The target was the bacterial large ribosomal subunit protein uL30.

Target sequence: MDKVRARLVRSPIGRCKRHKDTVAKLGFKRLRQTIIKENRPEIMGMLKSISYLVEIEPFSEEEGADA

Starting minibinder sequence: SMLERELEAAVEEMEEAMEKAIRLSPSNRKIVEEIRSAIEMLMESEDREKKEILKELLEEATDLTREALAKGDVDKIREIFEDLLFELRNVLQ

A model of the two together, with the target as the first chain:
């Protein structure tokens, strides 16, 4: 089961209420904050609805680079 | 520092937009004063990340406020200012 990493890269200032609420429901508390969630359909649906505000990356603990 | 120069410019641009918003609707004076206070506290922070976030918030709010000013959309300006103040206070935490 994969996780997803998302970073809030654009402010929800002035966006519609549904999108501001979605930002809050996902747990974003401030700009540039990164969240990590399970890759579940309801989470991906919320992220897709605010995709213009976030950068989304697949996340795996094995992708942490220790060189 | 480039960040400090860019931040000062962003603050200046937002100040100009807020002054125009007060001229359009004087009821904005109170929320503008709260925004100014939050900006001052963040400008005094030594936390570079908070200053980078401040700059980004101000740039976005300025663009949105200018668009709303061009339309005379007083309700939208108020929404932008309330959203901005909320975001600034979250950064101050």
């Amino acid at each position: 089961m994969d996780k997803v990493r998302a970073r809030l890269v654009r402010s929800p200032i002035g966006r519609c209420k549904r999108h501001k609420d979605t930002v809050a429901k996902l747990g974003f508390k401030r700009l540039r904050q990164t969240i990590i969630k399970e890759n579940r359909p309801e989470i991906m649906g919320m992220l897709k609805s605010i995709s213009y505000l976030v950068e989304i990356e697949p996340f795996s603990e094995e992708e942490g680079a220790d060189a | 520092s480039m960040l400090e120069r860019e931040l000062e410019a962003a603050v200046e641009e937002m100040e100009e937009a807020m002054e125009k918003a007060i001229r359009l609707s004087p009821s904005n004076r109170k929320i503008v004063e709260e925004i100014r206070s939050a900006i001052e506290m963040l400008m005094e922070s030594e936390d570079r990340e908070k200053k980078e976030i401040l700059k980004e918030l101000l740039e976005e709010a300025t663009d949105l406020t200018r668009e709303a000013l061009a339309k005379g959309d007083v309700d939208k300006i108020r929404e932008i200012f309330e959203d901005l103040l909320f975001e600034l206070r979250n950064v101050l935490q």

All structures and binding outcomes described here were computed, and none was measured.

## Step 1: I53E, L64I, D83Y, E87V

With I53E and L64I in helix 3 and D83Y and E87V in helix 4, the binder ranked lower than the starting design. Neither sequence could be placed reliably on the target, so contacts could not explain the difference. The starting design remained the current lead.

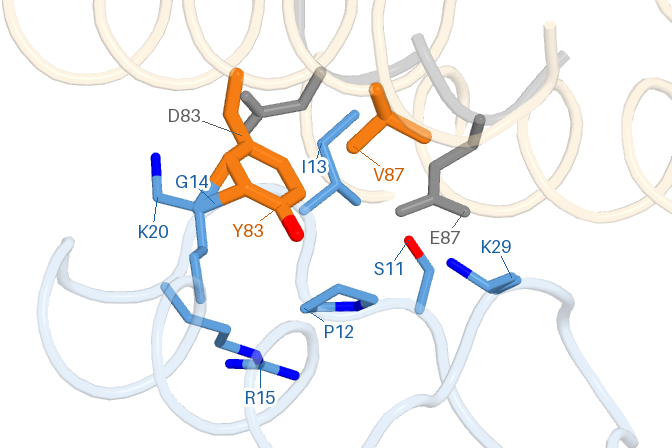
D83Y and E87V near target S11 to R15, K20 and K29, with old side chains in gray, new ones in orange and target residues in blue. Only one of the repeated predictions is pictured each time, with dashes for its possible hydrogen bonds; the discussion ignores those that don't recur across predictions.

## Step 2: E56D, E87D

The edits E56D in helix 3 and E87D in helix 4 reduced predicted binding. Each kept a negative charge while shortening the side chain by one carbon. The binding mode stayed uncertain, leaving no structural explanation, and neither edit was kept.

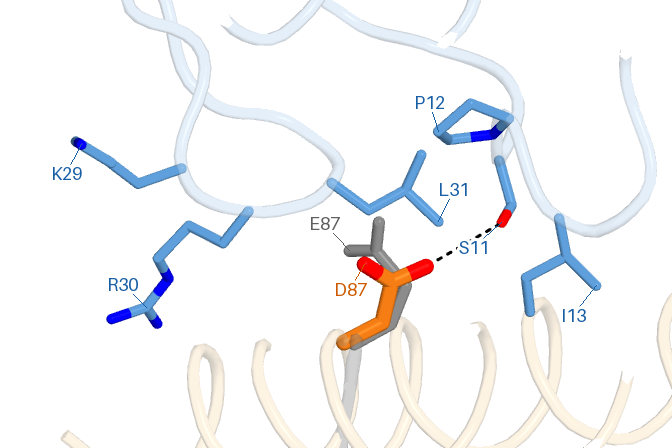
E87D with target S11, P12, I13, K29, R30 and L31.

## Step 3: I80V, E87M

Combining I80V and E87M, both in helix 4, greatly improved predicted binding, and this design became the current lead. The binder now took up a well-defined position, with M87 resting against target P12 and I13 and V80 just grazing target I13.

Proline and isoleucine offer a nonpolar surface, which a flexible methionine can cover without the cost of stripping water from a charged glutamate. That made E87M the more plausible contributor, although the edits were not tested separately. Valine, also nonpolar, had occupied this position in step 1, but it has a shorter reach and came with other edits.

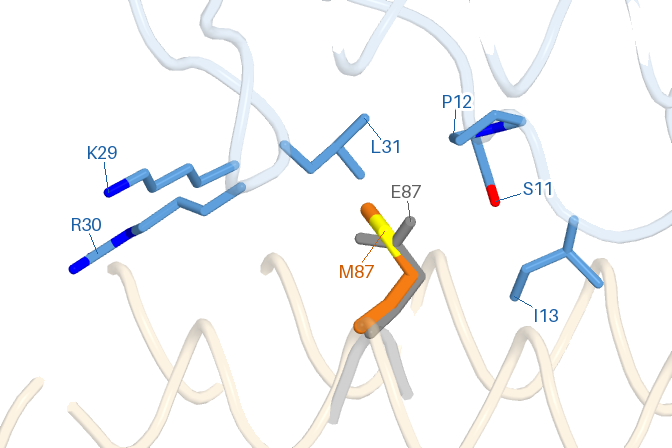
E87M alongside target S11, P12, I13, K29, R30 and L31.

## Step 4: E52Q, I53Y

The helix 3 pair E52Q and I53Y ranked far lower than the current lead and was dropped. Beforehand, binder E52 had formed a salt bridge with target R32, while binder I53 lay against target L31 and R32. Afterward, the complex could no longer be modelled with confidence.

Glutamine has nearly the shape of glutamate but lacks the charge that attracts arginine, and tyrosine is considerably larger than isoleucine. Lost attraction, crowding or both could have unsettled this patch.

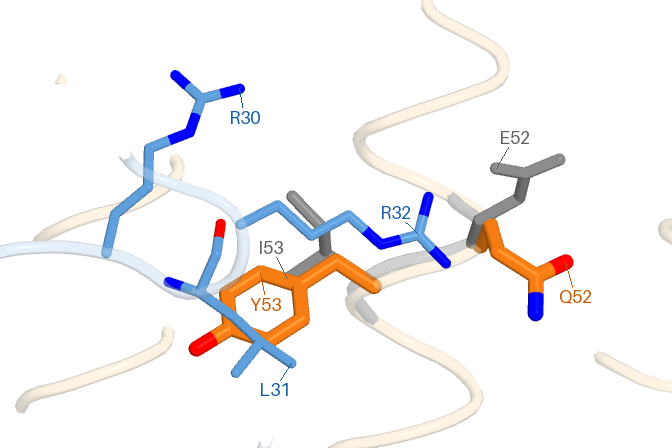
I53Y and E52Q with target R30, L31 and R32, the variant overlaid on the earlier design's pose.

## Step 5: E49Q, E52F, E56D

Predicted binding was sharply reduced by E49Q, E52F and E56D, and the current lead stood. These helix 3 glutamates had all faced target R32: E49 lightly, E52 and E56 through salt bridges. Binder E56 had also leaned on target L31.

The variant had no dependable placement. Neutralizing positions 49 and 52 while shortening the acid at 56 probably left the target arginine without a well-positioned partner.

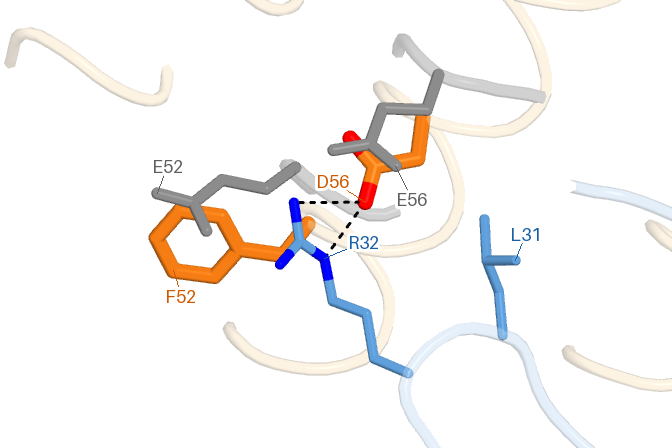
E56D and E52F beside target L31 and R32.

## Step 6: K76F, N90G

A design carrying K76F and N90G in helix 4 ranked higher and took over as the current lead. Binder K76 had hydrogen-bonded to the backbone of target G14, and F76 lay against that glycine instead. Binder N90 had rested on target K29 and hydrogen-bonded to its backbone, whereas G90 only brushed target K29 and R30.

The ranking thus rose despite the loss of hydrogen bonds. Exposed hydrogen bonds often add little because water competes for them, and glycine leaves its backbone accessible to a flat aromatic ring. This may have favored F76, but the share of each edit was unresolved.

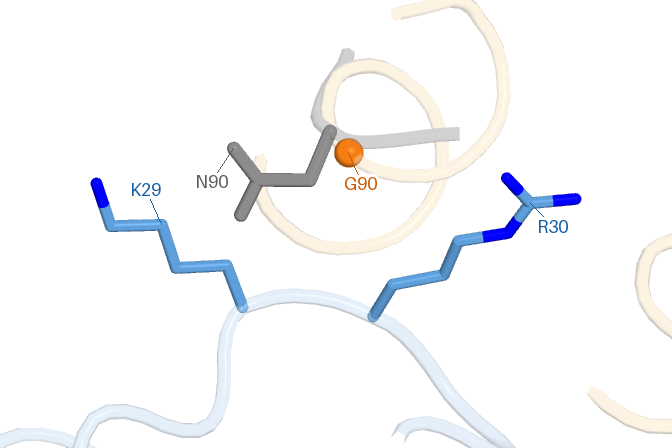
N90G next to target K29 and R30.

## Step 7: K50L, L57Y, E60Q, D83S

Together, K50L, L57Y and E60Q in helix 3 and D83S in helix 4 greatly reduced predicted binding and were discarded. The helix 3 residues had made only glancing contacts: K50 with target R30, L57 with target S11, I13 and L31, and E60 with target I13 and R15.

Binder D83 had done much more, sitting against target I13 and K20, hydrogen-bonding to the backbone of target G14 and pairing its charge with target K20. Serine is shorter and neutral, so D83S was a likely reason that the variant lost its defined position. The bulk of Y57 could also have interfered.

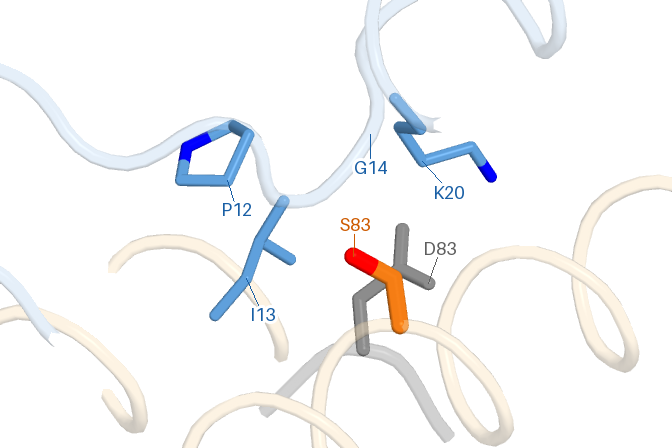
D83S with target P12, I13, G14 and K20.

## Step 8: E56I, L57K, E79K, D83M

The variant with E56I, L57K, E79K and D83M ranked far lower, leaving the current lead in place. It removed the acids that had formed salt bridges from helix 3 to target R32 (E56) and from helix 4 to target K20 (E79 and D83). No reliable complex was predicted.

Binder K79 may also have repelled target K20, and K57 put a charge where leucine had skimmed the nonpolar target residues I13 and L31. Any of these effects could have contributed.

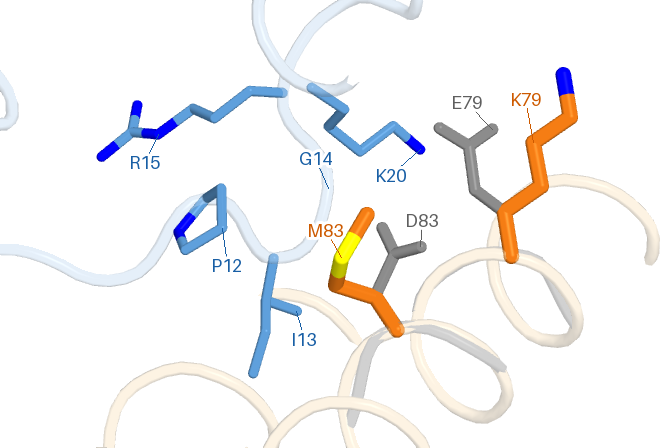
D83M and E79K with target P12 to R15 and K20, the variant superimposed on the earlier design's pose.

## Step 9: E56G, E60Q

After E56G and E60Q in helix 3, predicted binding was much reduced, and neither edit was carried forward. Binder G56 made no lasting contact, giving up both the salt bridge to target R32 and the packing against target L31. Binder Q60 exchanged faint contacts with target I13 and R15 for hydrogen bonds to target S11 and the I13 backbone.

Those new bonds apparently could not offset the loss at position 56. Glycine also tends to loosen a helix, which may have added to the cost.

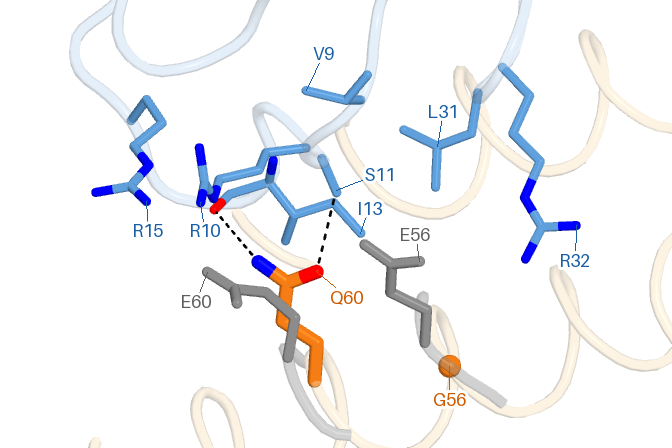
E60Q and E56G with target V9, R10, S11, I13, R15, L31 and R32.

## Step 10: D63P, E67G, F86H

D63P and E67G in helix 3, together with F86H in helix 4, improved predicted binding and entered the current lead. None of these positions touched the target consistently before or after, so the contacts did not explain the gain. Proline and glycine usually destabilize helices, which made this a poor result to generalize from.

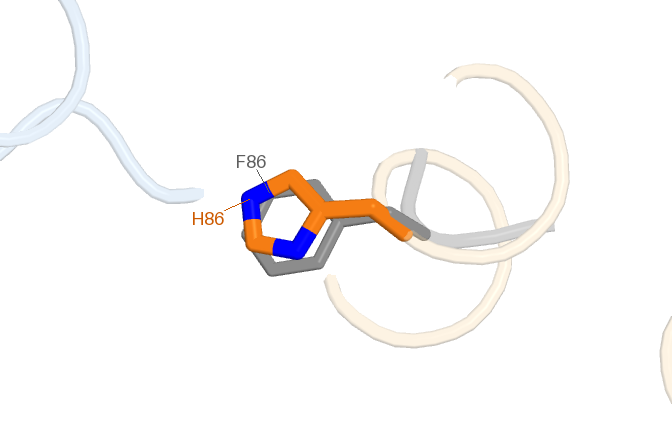
F86H, with no target residue near enough to be drawn.

## Step 11: E8R, A9R

The helix 1 edits E8R and A9R left predicted binding essentially unchanged and were not adopted. Neither the original residues nor the arginines engaged the target steadily. The added positive charge was presumably tolerated because it lay outside the interface.

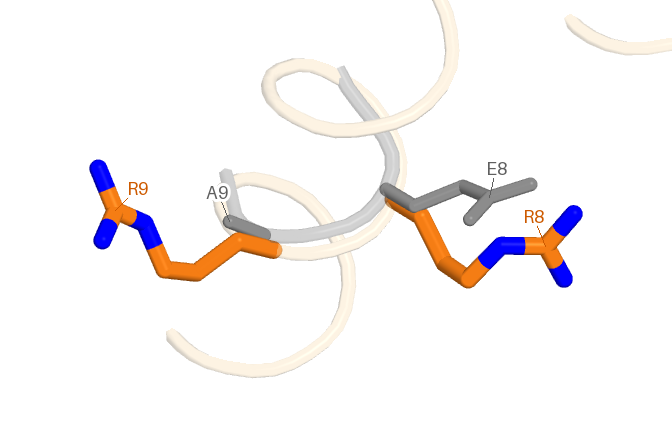
E8R and A9R, with no target residue within drawing range.

## Step 12: L64M, F76L

With L64M in helix 3 and F76L in helix 4, the design ranked lower, so the current lead was retained. Binder M64 lay against target I13, as leucine had. Binder L76, however, did not maintain the contact that phenylalanine had made with target G14.

The lost contact suggested that a broad ring suited this stretch of backbone better than a smaller, branched side chain. That reading agreed with step 6, though a cost from L64M could not be excluded.

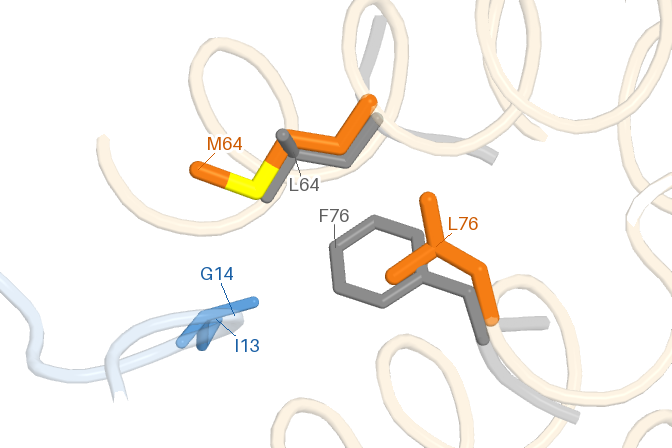
L64M and F76L near target I13 and G14.

## Step 13: E49R, K50A, E56D, V91M

The set E49R, K50A, E56D and V91M strongly reduced predicted binding and was set aside. In helix 3, E49 had lightly touched target R32, and E56 had formed a salt bridge with it. Binder K50 and, in helix 4, V91 had only grazed target R30.

The variant's placement was uncertain. Binder R49 may have repelled target R32, and aspartate at 56 may have fallen short of it. E56D had also appeared in the lower-ranked designs of steps 2 and 5, although never alone.

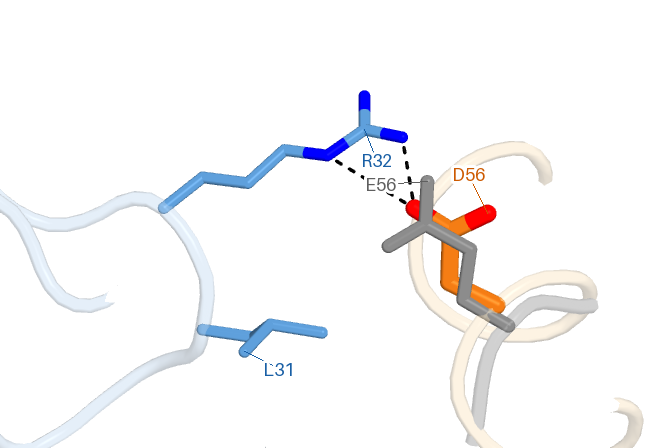
E56D beside target L31 and R32.

## Step 14: E49L, E79Q

Pairing E49L in helix 3 with E79Q in helix 4 gave a design that ranked far lower and was not kept. Binder L49 made fuller contact with target R32 than glutamate had. Binder Q79 lost the salt bridge to target K20 and instead hydrogen-bonded to the backbone of target R15.

As in step 9, new neutral contacts seemed a poor exchange for a charge pair. Removing negative charge near target R32 might have mattered too.

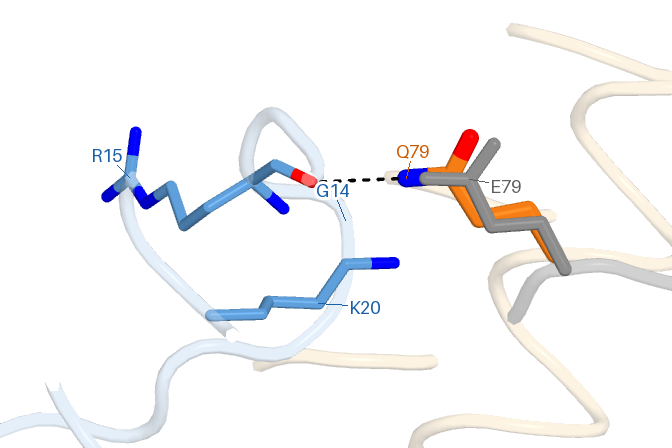
E79Q with target G14, R15 and K20.

## Step 15: E52Q, L57V, A61L

The helix 3 edits E52Q, L57V and A61L greatly reduced predicted binding, and the current lead stayed. The variant lacked a trustworthy binding mode. As in step 4, E52Q removed a charge that had paired with target R32.

In addition, L57V shortened a side chain that had only just reached target S11, I13 and L31, and A61L added bulk where alanine had made no regular contact. The recurrence of E52Q pointed toward the salt bridge without isolating it.

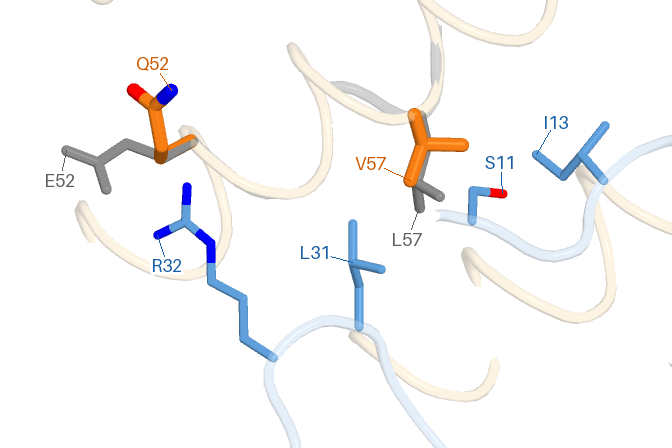
L57V and E52Q with target S11, I13, L31 and R32, the variant overlaid on the earlier design's pose.

## Step 16: I31V, K50E, K55L, L64F

With I31V in helix 2 and K50E, K55L and L64F in helix 3, the design ranked higher and became the current lead. Binder L64 had contacted target I13, and the larger F64 spread across target I13, G14 and R15. Binder position 50 still only brushed target R30, while positions 31 and 55 stayed out of steady contact.

Unedited residues changed their contacts as well. Binder E60 gained a salt bridge to target R10 and packing against target S11, A61 met target I13, and M87 lost a contact with target L31. The wider coverage by F64, these adjustments and a more compatible charge near target R30 could each have helped.

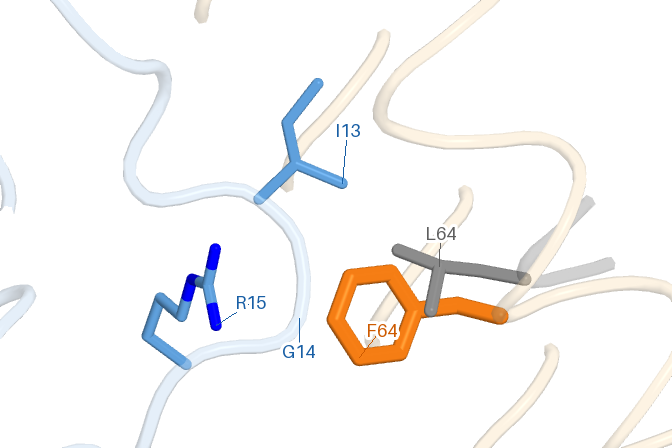
L64F alongside target I13, G14 and R15.

## Step 17: E56H, E60L

E56H and E60L in helix 3 left predicted binding greatly reduced, and both were rejected. Binder E56 had paired with target R32 while lying against target L31, and binder E60 had paired with target R10 while lying against target S11. The variant could not be positioned with confidence. Histidine is mostly uncharged at neutral pH and leucine is nonpolar, so probably neither could replace glutamate as an arginine partner.

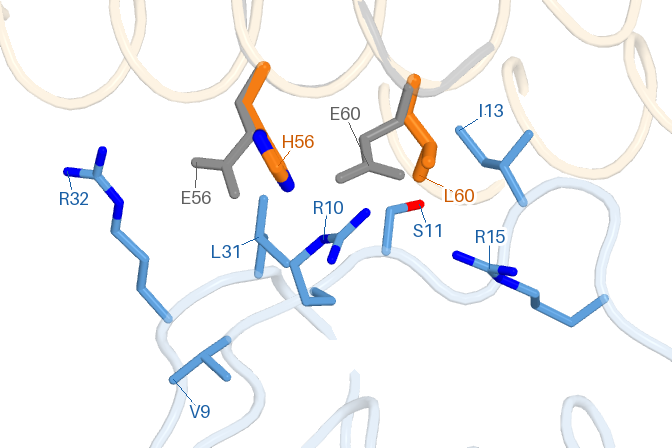
E56H and E60L with target V9, R10, S11, I13, R15, L31 and R32, the variant superimposed on the earlier design's pose.

## The resulting design

The best design overall came from step 16. It ranked far higher than the start, had a confidently predicted interface, and carried I31V, K50E, K55L, D63P, L64F, E67G, K76F, I80V, F86H, E87M and N90G.

Final sequence: SMLERELEAAVEEMEEAMEKAIRLSPSNRKVVEEIRSAIEMLMESEDREEKEILLELLEEATPFTRGALAKGDVDFIREVFEDLLHMLRGVLQ

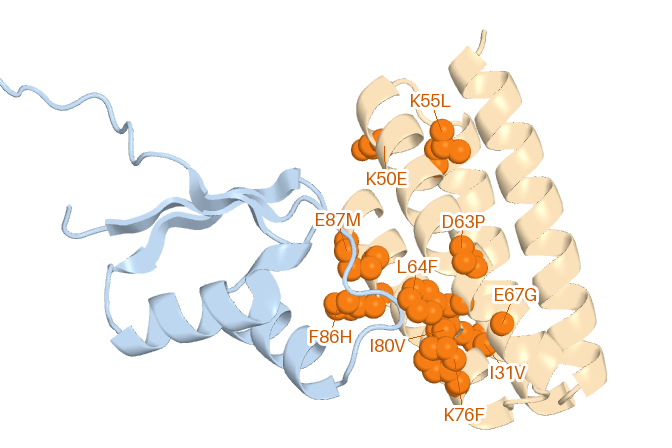
The whole final complex, with the target in pale blue, the binder in pale orange and side chains that differ from the start as orange spheres.

The predictions favored a binder whose helices 3 and 4 gave nonpolar cover to the target loop around P12, I13 and G14. Binder L57, A61, F64, L84 and M87 gathered around target I13, with M87 also reaching target P12. Aromatic rings at binder positions 64 and 76 covered target G14, and binder I53 supplied aliphatic packing against target L31 and R32.

Around that packing, the predictions favored acids facing the target's basic side chains: binder E52 and E56 for target R32, binder E60 for target R10, and binder E79 and D83 for target K20. Because edits always came in groups, these preferences were inferred from patterns across steps. Those patterns argued against neutralizing or reversing these acids, shortening E56, placing tyrosine at 53 or 57, or exchanging the ring at 76 for leucine. Designs that gave up a salt bridge to target R32 or K20 ranked far lower even when they gained hydrogen bonds or packing elsewhere.